An isoleucine on a strand of the target, a tRNA-specific adenosine deaminase from Opitutae, offered a binder both a hydrophobic side chain and a stretch of backbone to pair with. Around it lay leucines, an acidic loop and the faces of nearby helices. All structures and binding effects described here were computed, and none was measured.

Target sequence: MNDKQACEALRMVNSLAAKAKNNGKHPFAAVLLAEDTETILLSACNVSTVKHAEIELVRKAAEIYDSEFLWRCTLVTNFEPCAMCTGAIYWANVGRIVYGASETELIKLTGTHKENPTLRMPCREIIKAGAKQIQVLGPYDCVQGEILELHRNFWL

Starting design, an 87-residue minibinder: QSLTVEVDSPNVEAFVAYKLHDDGTVTFTIRYRNKDDPDSKWKDKEVTVPIGKGPPLHLEIEVEVKDSDGKGEVEQVIITADYDFNQ

Backbone model:
């Protein structure tokens, strides 16, 4: 998956996050792409404190697709997955993660907001601790500004 | 740019994947099974429909999966597409 494909997929995910924001939800979203990087298998937005977009996505994906199929898939999400979500992606056996904006950048926007007490654990460090060769792509400058702008006044 | 999937049966779970093609068609893959049978295998139905040529400015797709007799078999799939193209 090249940078152009990643940026295009991340813009699509960010449009889903914008739609969630317009409906009064936290502006986070994720999609699962098939091996062709074009077929949209599933999409999700945040539901609750534990039901993050990535969690909802991989829980459904694991019910529908076997682990060998998911190894060839790509999870695209607008922000770097937190430690909980990264662990779920790892166990679901999704072979590629693409994120637009880092968790560090999200922390700058949310500050000490009690509804987002982040763990400050990069997803690459969690993947590195395991035996699976999950590919992690991101952040991407092509979309980071657009993603961060969606959140800029949301947490005030 | 949105896809909504509704299932009207307590006995069926269903998921929909989709791909937009350059020729102005969309291919949907509906993957479904009977929830009450733990040994039930996933079944696939594939449908390709025209929506228009060129990149859409707005595209909404609704997919409704019907199991009208409640036996955990898909009897009908209804696809409704609302779209808008360049001005």

In the starting model, the binder's second strand, carrying F15, A17, Y18 and K19, met the strand holding that isoleucine, target I40. Binder R31 and W42 lay against target I64, while binder Q1 and S2 hydrogen-bonded to target S15 and K19, respectively. Every swap below was made in the binder, and each mutant was built from and compared with the running best, initially the starting design.

Y18→V was predicted to weaken binding. Binder Y18 had packed against target I40 and paired with it backbone to backbone, whereas the mutant could not be placed reliably on the target. Valine can make the same backbone hydrogen bond, which suggests that the larger aromatic side chain mattered.

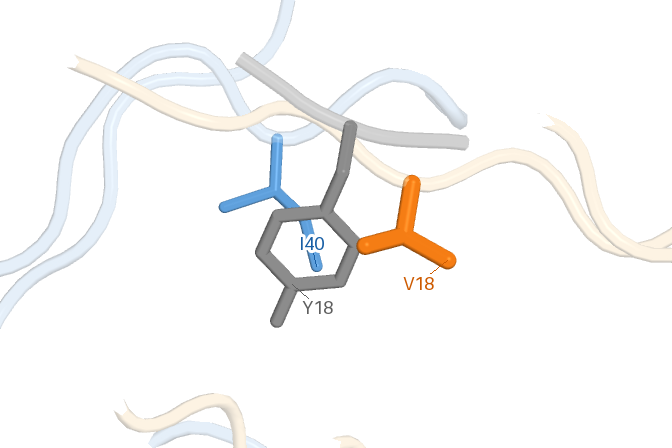
Y18→V beside target I40, overlaid on the earlier pose, with the old side chain gray, the new one orange and target residues blue. These views use one predicted model apiece and draw its polar contacts as dashes; some don't hold up in repeat predictions, and the text doesn't count them.

F15→H with A17→V gave a predicted loss. Binder F15 had rested on target K60 and I64, and A17 on target L41, but the mutant's position was uncertain. A more polar ring or a branched side chain in a tight space could have been responsible.

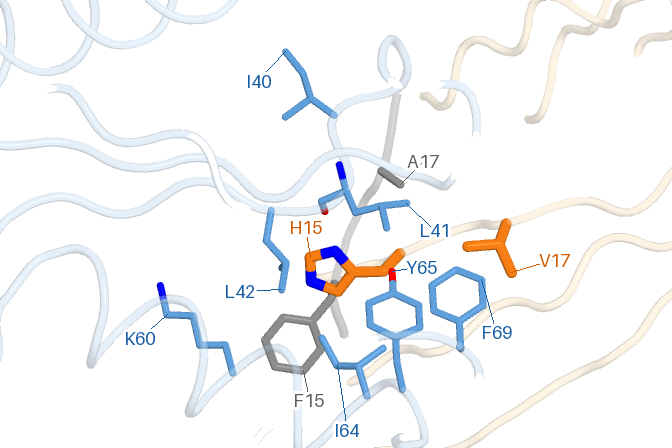
F15→H and A17→V among target L41, L42, K60, I64 and Y65.

Combining F15→E and K35→L was also predicted to weaken binding, and left no dependable model of the complex. Glutamate put a charge where phenylalanine had covered target I64, while binder K35, in a loop, had made no lasting target contact. The charge was the likelier cause, although it was not tested separately.

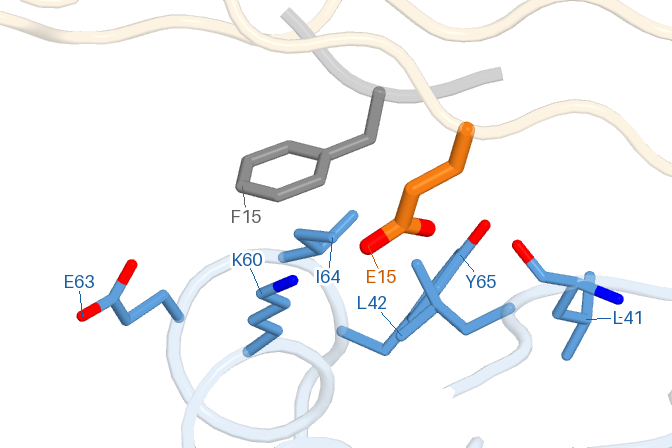
F15→E, overlaid on the earlier pose, near target K60, E63 and I64.

F15→M alone produced a predicted loss. The packing on target K60 and I64 gave way to an uncertain placement. Methionine is hydrophobic but flexible, so this surface may prefer the flat, rigid shape of a ring.

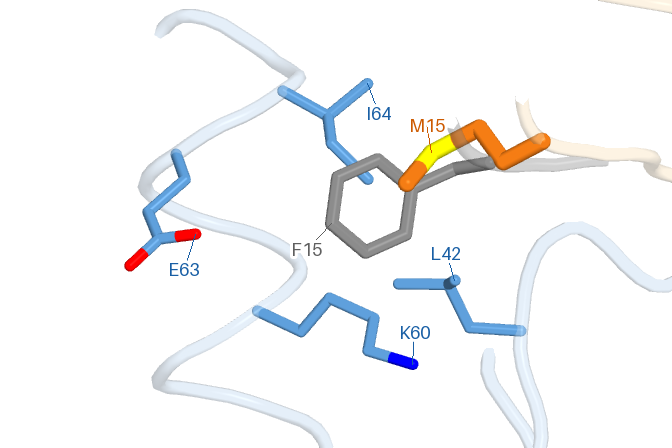
F15→M near target L42, K60, E63 and I64.

The mutant carrying Q1→N and K19→E was predicted to bind more weakly, and its docking was unresolved. Binder Q1 had hydrogen-bonded to target S15, and binder K19 had formed salt bridges with target D36 and E38 while lying against E38 and T39. Reversing the charge beside this acidic loop probably caused repulsion, though the shorter residue at position 1 may have contributed.

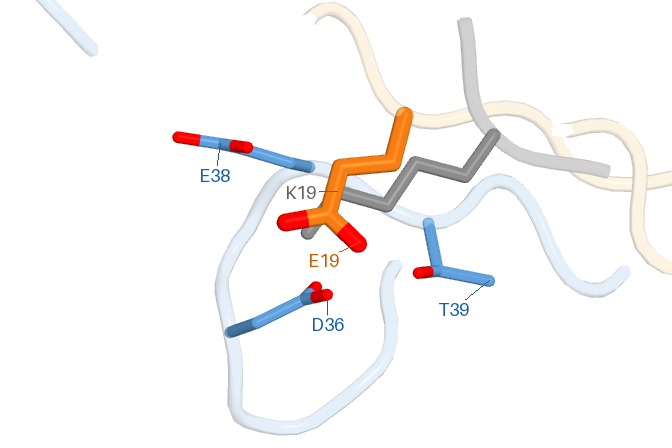
K19→E, overlaid on the earlier pose, facing target D36, E38 and T39.

Pairing F15→M with R31→Y led to a predicted loss and no clear binding arrangement. Binder R31, on the third strand, had hydrogen-bonded to the backbone of target I64 and packed against I64 and Y65. Tyrosine might not reproduce that bond, but because F15→M was unfavorable by itself, the effect of R31→Y remained unknown.

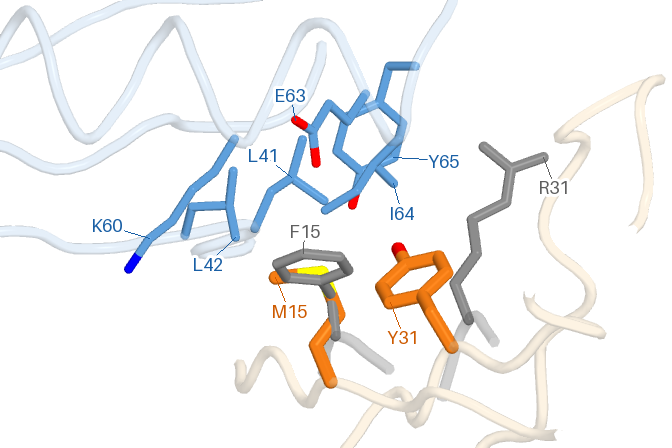
F15→M and R31→Y near target K60, E63, I64 and Y65.

A17→D was predicted to weaken binding. The methyl group of binder A17 had sat against target L41, and with aspartate there the complex could not be modelled with confidence. Pressing a carboxylate against a leucine would plausibly cost it water without supplying a polar partner.

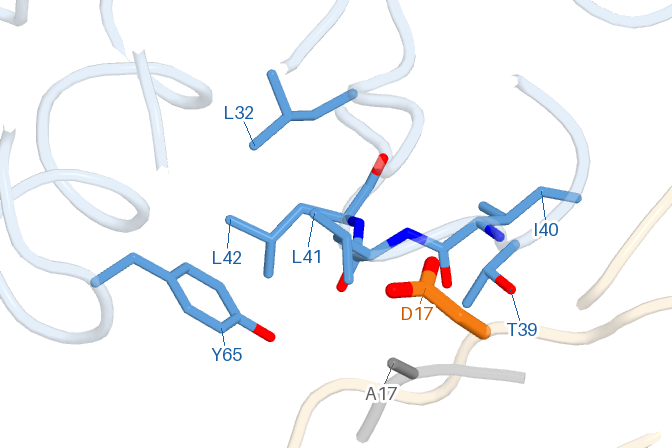
A17→D, overlaid on the earlier pose, near target T39, I40 and L41.

A predicted loss also followed R31→E, with the binder's placement left in doubt. The arginine had combined packing on target I64 and Y65 with a hydrogen bond to the I64 backbone. Glutamate is shorter and cannot donate to a backbone carbonyl, which probably cost the design this hold on the end of the helix.

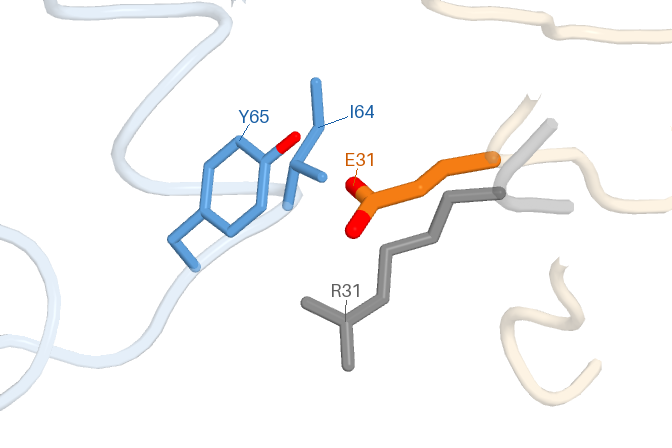
R31→E, overlaid on the earlier pose, beside target I64 and Y65.

F15→H alone left predicted binding about unchanged and was not carried forward. The histidine kept the packing on target I64 but not on K60, and binder Q1 gained a hydrogen bond to target K19 involving backbone atoms. A ring therefore seemed sufficient here even when polar, which cast suspicion on A17→V in the earlier pair.

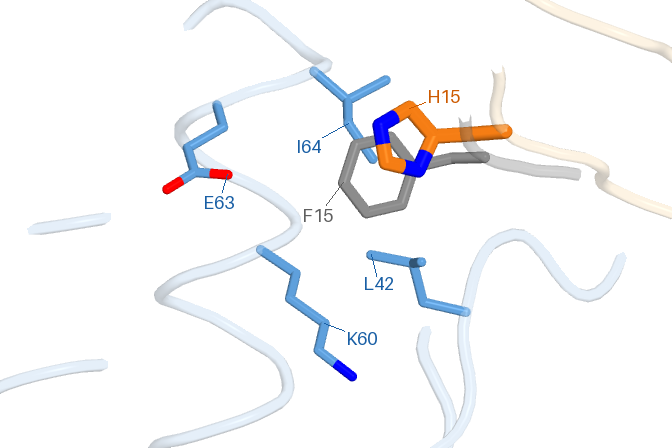
F15→H near target L42, K60, E63 and I64.

K19→T together with R31→K was predicted to weaken binding, and no reliable pose emerged. Threonine lacked the charge with which binder K19 had engaged target D36 and E38. Lysine at binder position 31 kept a positive charge but lacked the broad guanidinium group of the arginine that had met target I64 and Y65. Either swap could have accounted for the result.

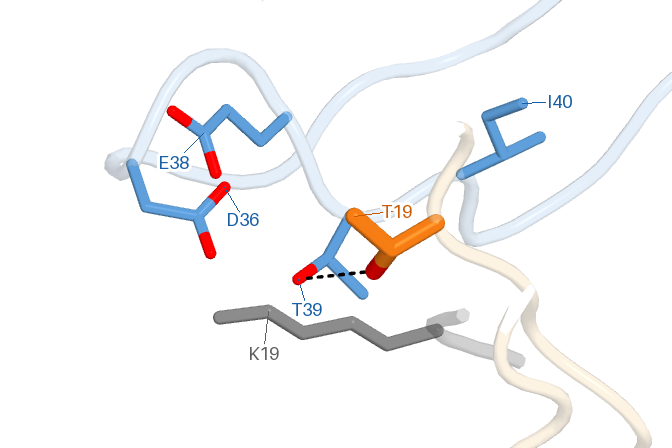
K19→T near target D36, E38, T39 and I40.

E60→Y gave a predicted gain, and this mutant became the running best. Binder E60, on the fifth strand, had only grazed target K19, and the tyrosine made no persistent contact with the target. The contacts did not explain the improvement.

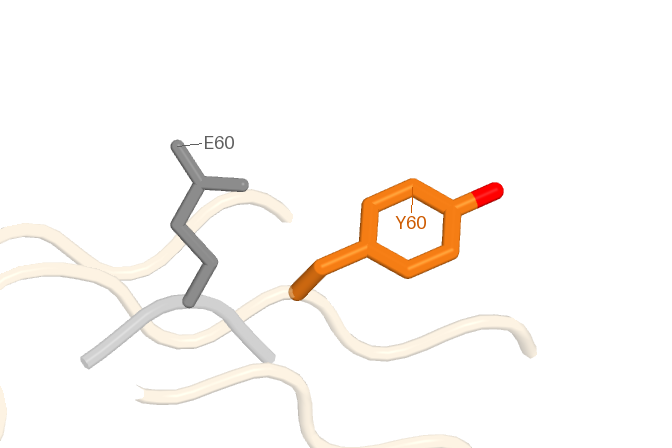
E60→Y, with the old binder overlaid on the new pose and no target residue near enough to draw.

S2→F, added to that design, was predicted to strengthen binding greatly and was carried forward. Binder S2, in the N-terminal loop, had hydrogen-bonded to target K19, whereas the phenylalanine packed against target M12. Target K19 now formed a salt bridge with binder D84. The gain plausibly came from covering a hydrophobic spot on the helix while the lysine found a charged partner.

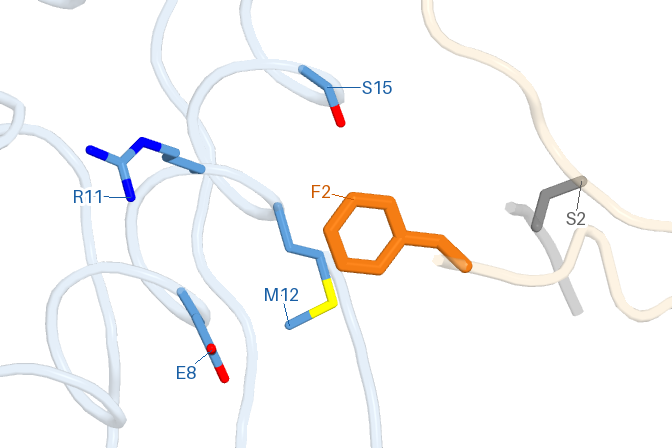
S2→F near target E8, R11, M12 and S15, with the old binder overlaid on the new pose.

Repeated on the new running best, A17→D caused a large predicted loss. The alanine's contact with target L41 again gave way to an unresolved complex. The improvements elsewhere evidently could not offset a charge at this hydrophobic spot.

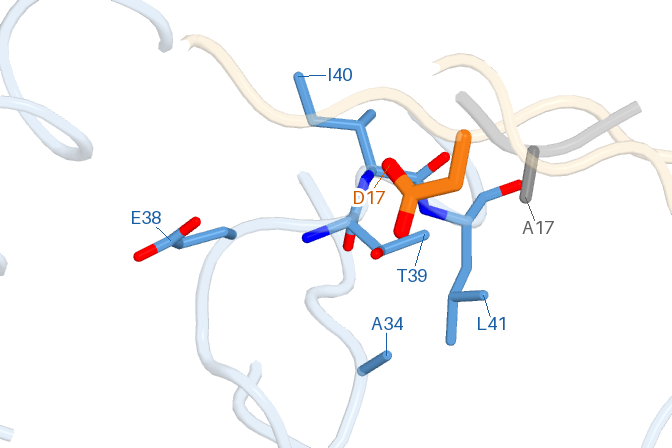
A17→D, overlaid on the earlier pose, near target E38, T39, I40 and L41.

F2→L with D84→Q was predicted to weaken binding sharply. The leucine did not retain the packing of binder F2 on target M12 and only brushed target K19. The glutamine, unlike binder D84, had no salt bridge to that lysine and no other regular target contact. Both interactions that had appeared with S2→F were thus lost, and their shares could not be separated.

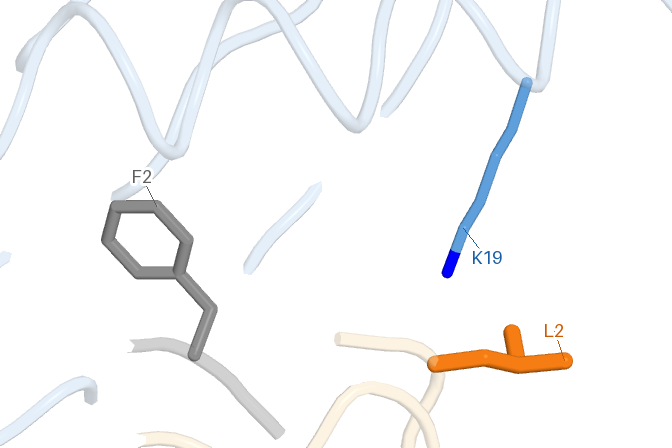
F2→L near target K19, with the old binder overlaid on the new pose.

A17→L resulted in a large predicted loss, with no trustworthy placement of the binder. Leucine should have suited target L41 chemically, so its bulk was the probable obstacle. Taken with the aspartate mutants, this suggested that binder position 17 needed to be small as well as nonpolar.

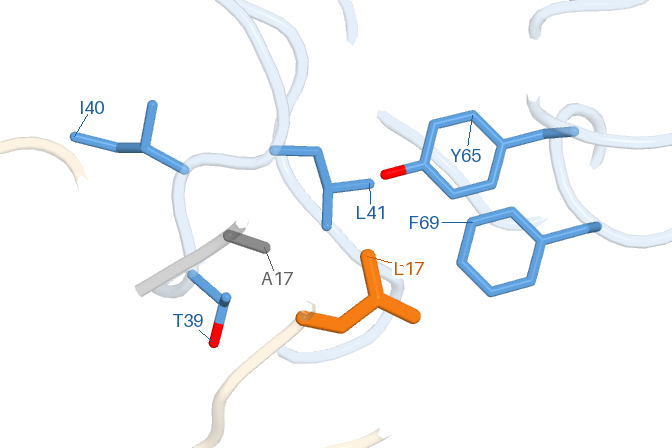
A17→L near target T39, I40, L41, Y65 and F69.

E13→K with F15→H was predicted to strengthen binding, and both swaps entered the running best. Binder position 13, on the second strand, had no stable target contact before or after. Binder F15 had by this stage packed only on target I64, while the histidine packed on target L42, I64 and Y65 and hydrogen-bonded to the backbone of L41. A ring with a polar nitrogen could suit this meeting of hydrophobic side chains and backbone. However, F15→H alone had been neutral in the starting design, so the gain could not be assigned to either swap.

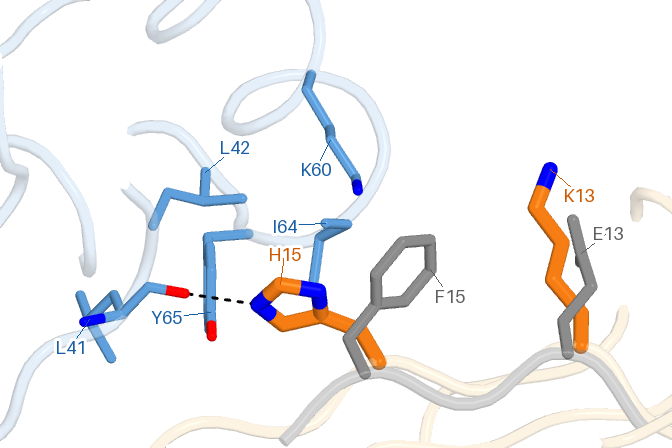
F15→H, made together with E13→K, near target L41, L42, K60, I64 and Y65.

H58→K gave a predicted loss and was not kept. Neither residue at this position on the binder's fifth strand held a contact with the target. Even so, binder F2 lost its packing on target M12 and L16, and binder W42 lost a hydrogen bond to the backbone of target E63. The effect was presumably indirect, perhaps through a shift in how the binder sat.

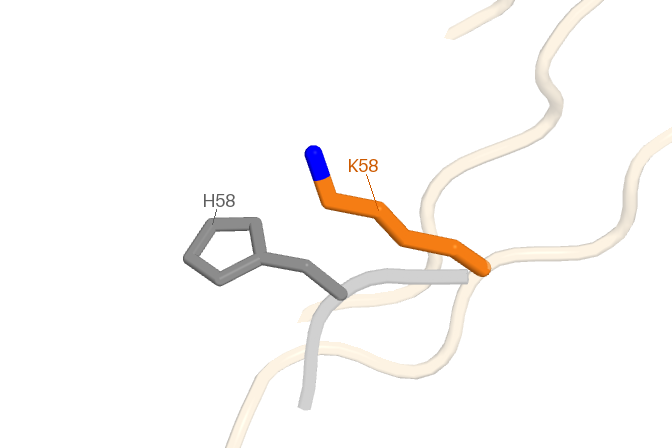
H58→K, with the old binder overlaid on the new pose and no target residue near enough to draw.

The best design overall carried S2→F, E13→K, F15→H and E60→Y. It showed a large predicted gain over the starting design, and its interface was modelled with confidence.

Final design: QFLTVEVDSPNVKAHVAYKLHDDGTVTFTIRYRNKDDPDSKWKDKEVTVPIGKGPPLHLYIEVEVKDSDGKGEVEQVIITADYDFNQ

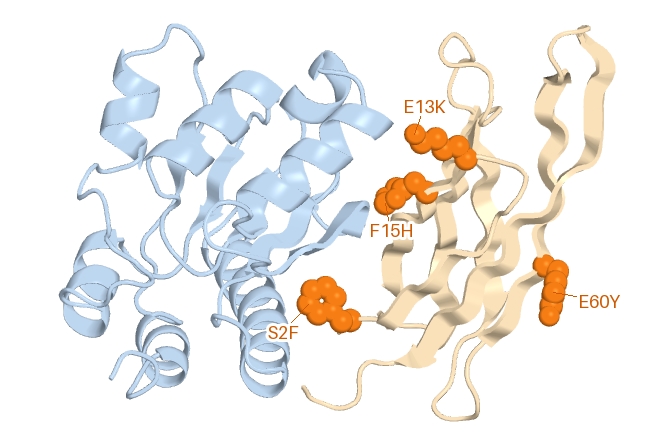
The final complex, with the target pale blue, the binder pale orange and the side chains that differ from the start as orange spheres.

Against this target, the predictions favored a binder strand paired with target I40, with an aromatic side chain on that residue (binder Y18) and a small nonpolar one against target L41 (binder A17). Beside them, they favored a ring at binder position 15, where histidine in the final design reached both the L41 backbone and the patch formed by target L42, I64 and Y65. Binder R31 and W42 also covered target I64 and hydrogen-bonded to the backbone of I64 and E63, respectively, although W42 was never varied.

The clearest predicted gain came from phenylalanine at binder position 2, which in the final design lay on target M12, L16 and I40. The favored models also matched charges, placing binder K19 against target D36 and E38 and binder D84 against target K19, though neither pairing was tested by a single swap.

The predictions disfavored charge or bulk at binder position 17, valine at 18, methionine at 15 and glutamate at 31. Less certainly, they argued against an acid at 15 and against removing the positive charge at 19. They also preferred tyrosine to glutamate at binder position 60 and histidine to lysine at 58, so residues outside the interface could not be assumed to be neutral.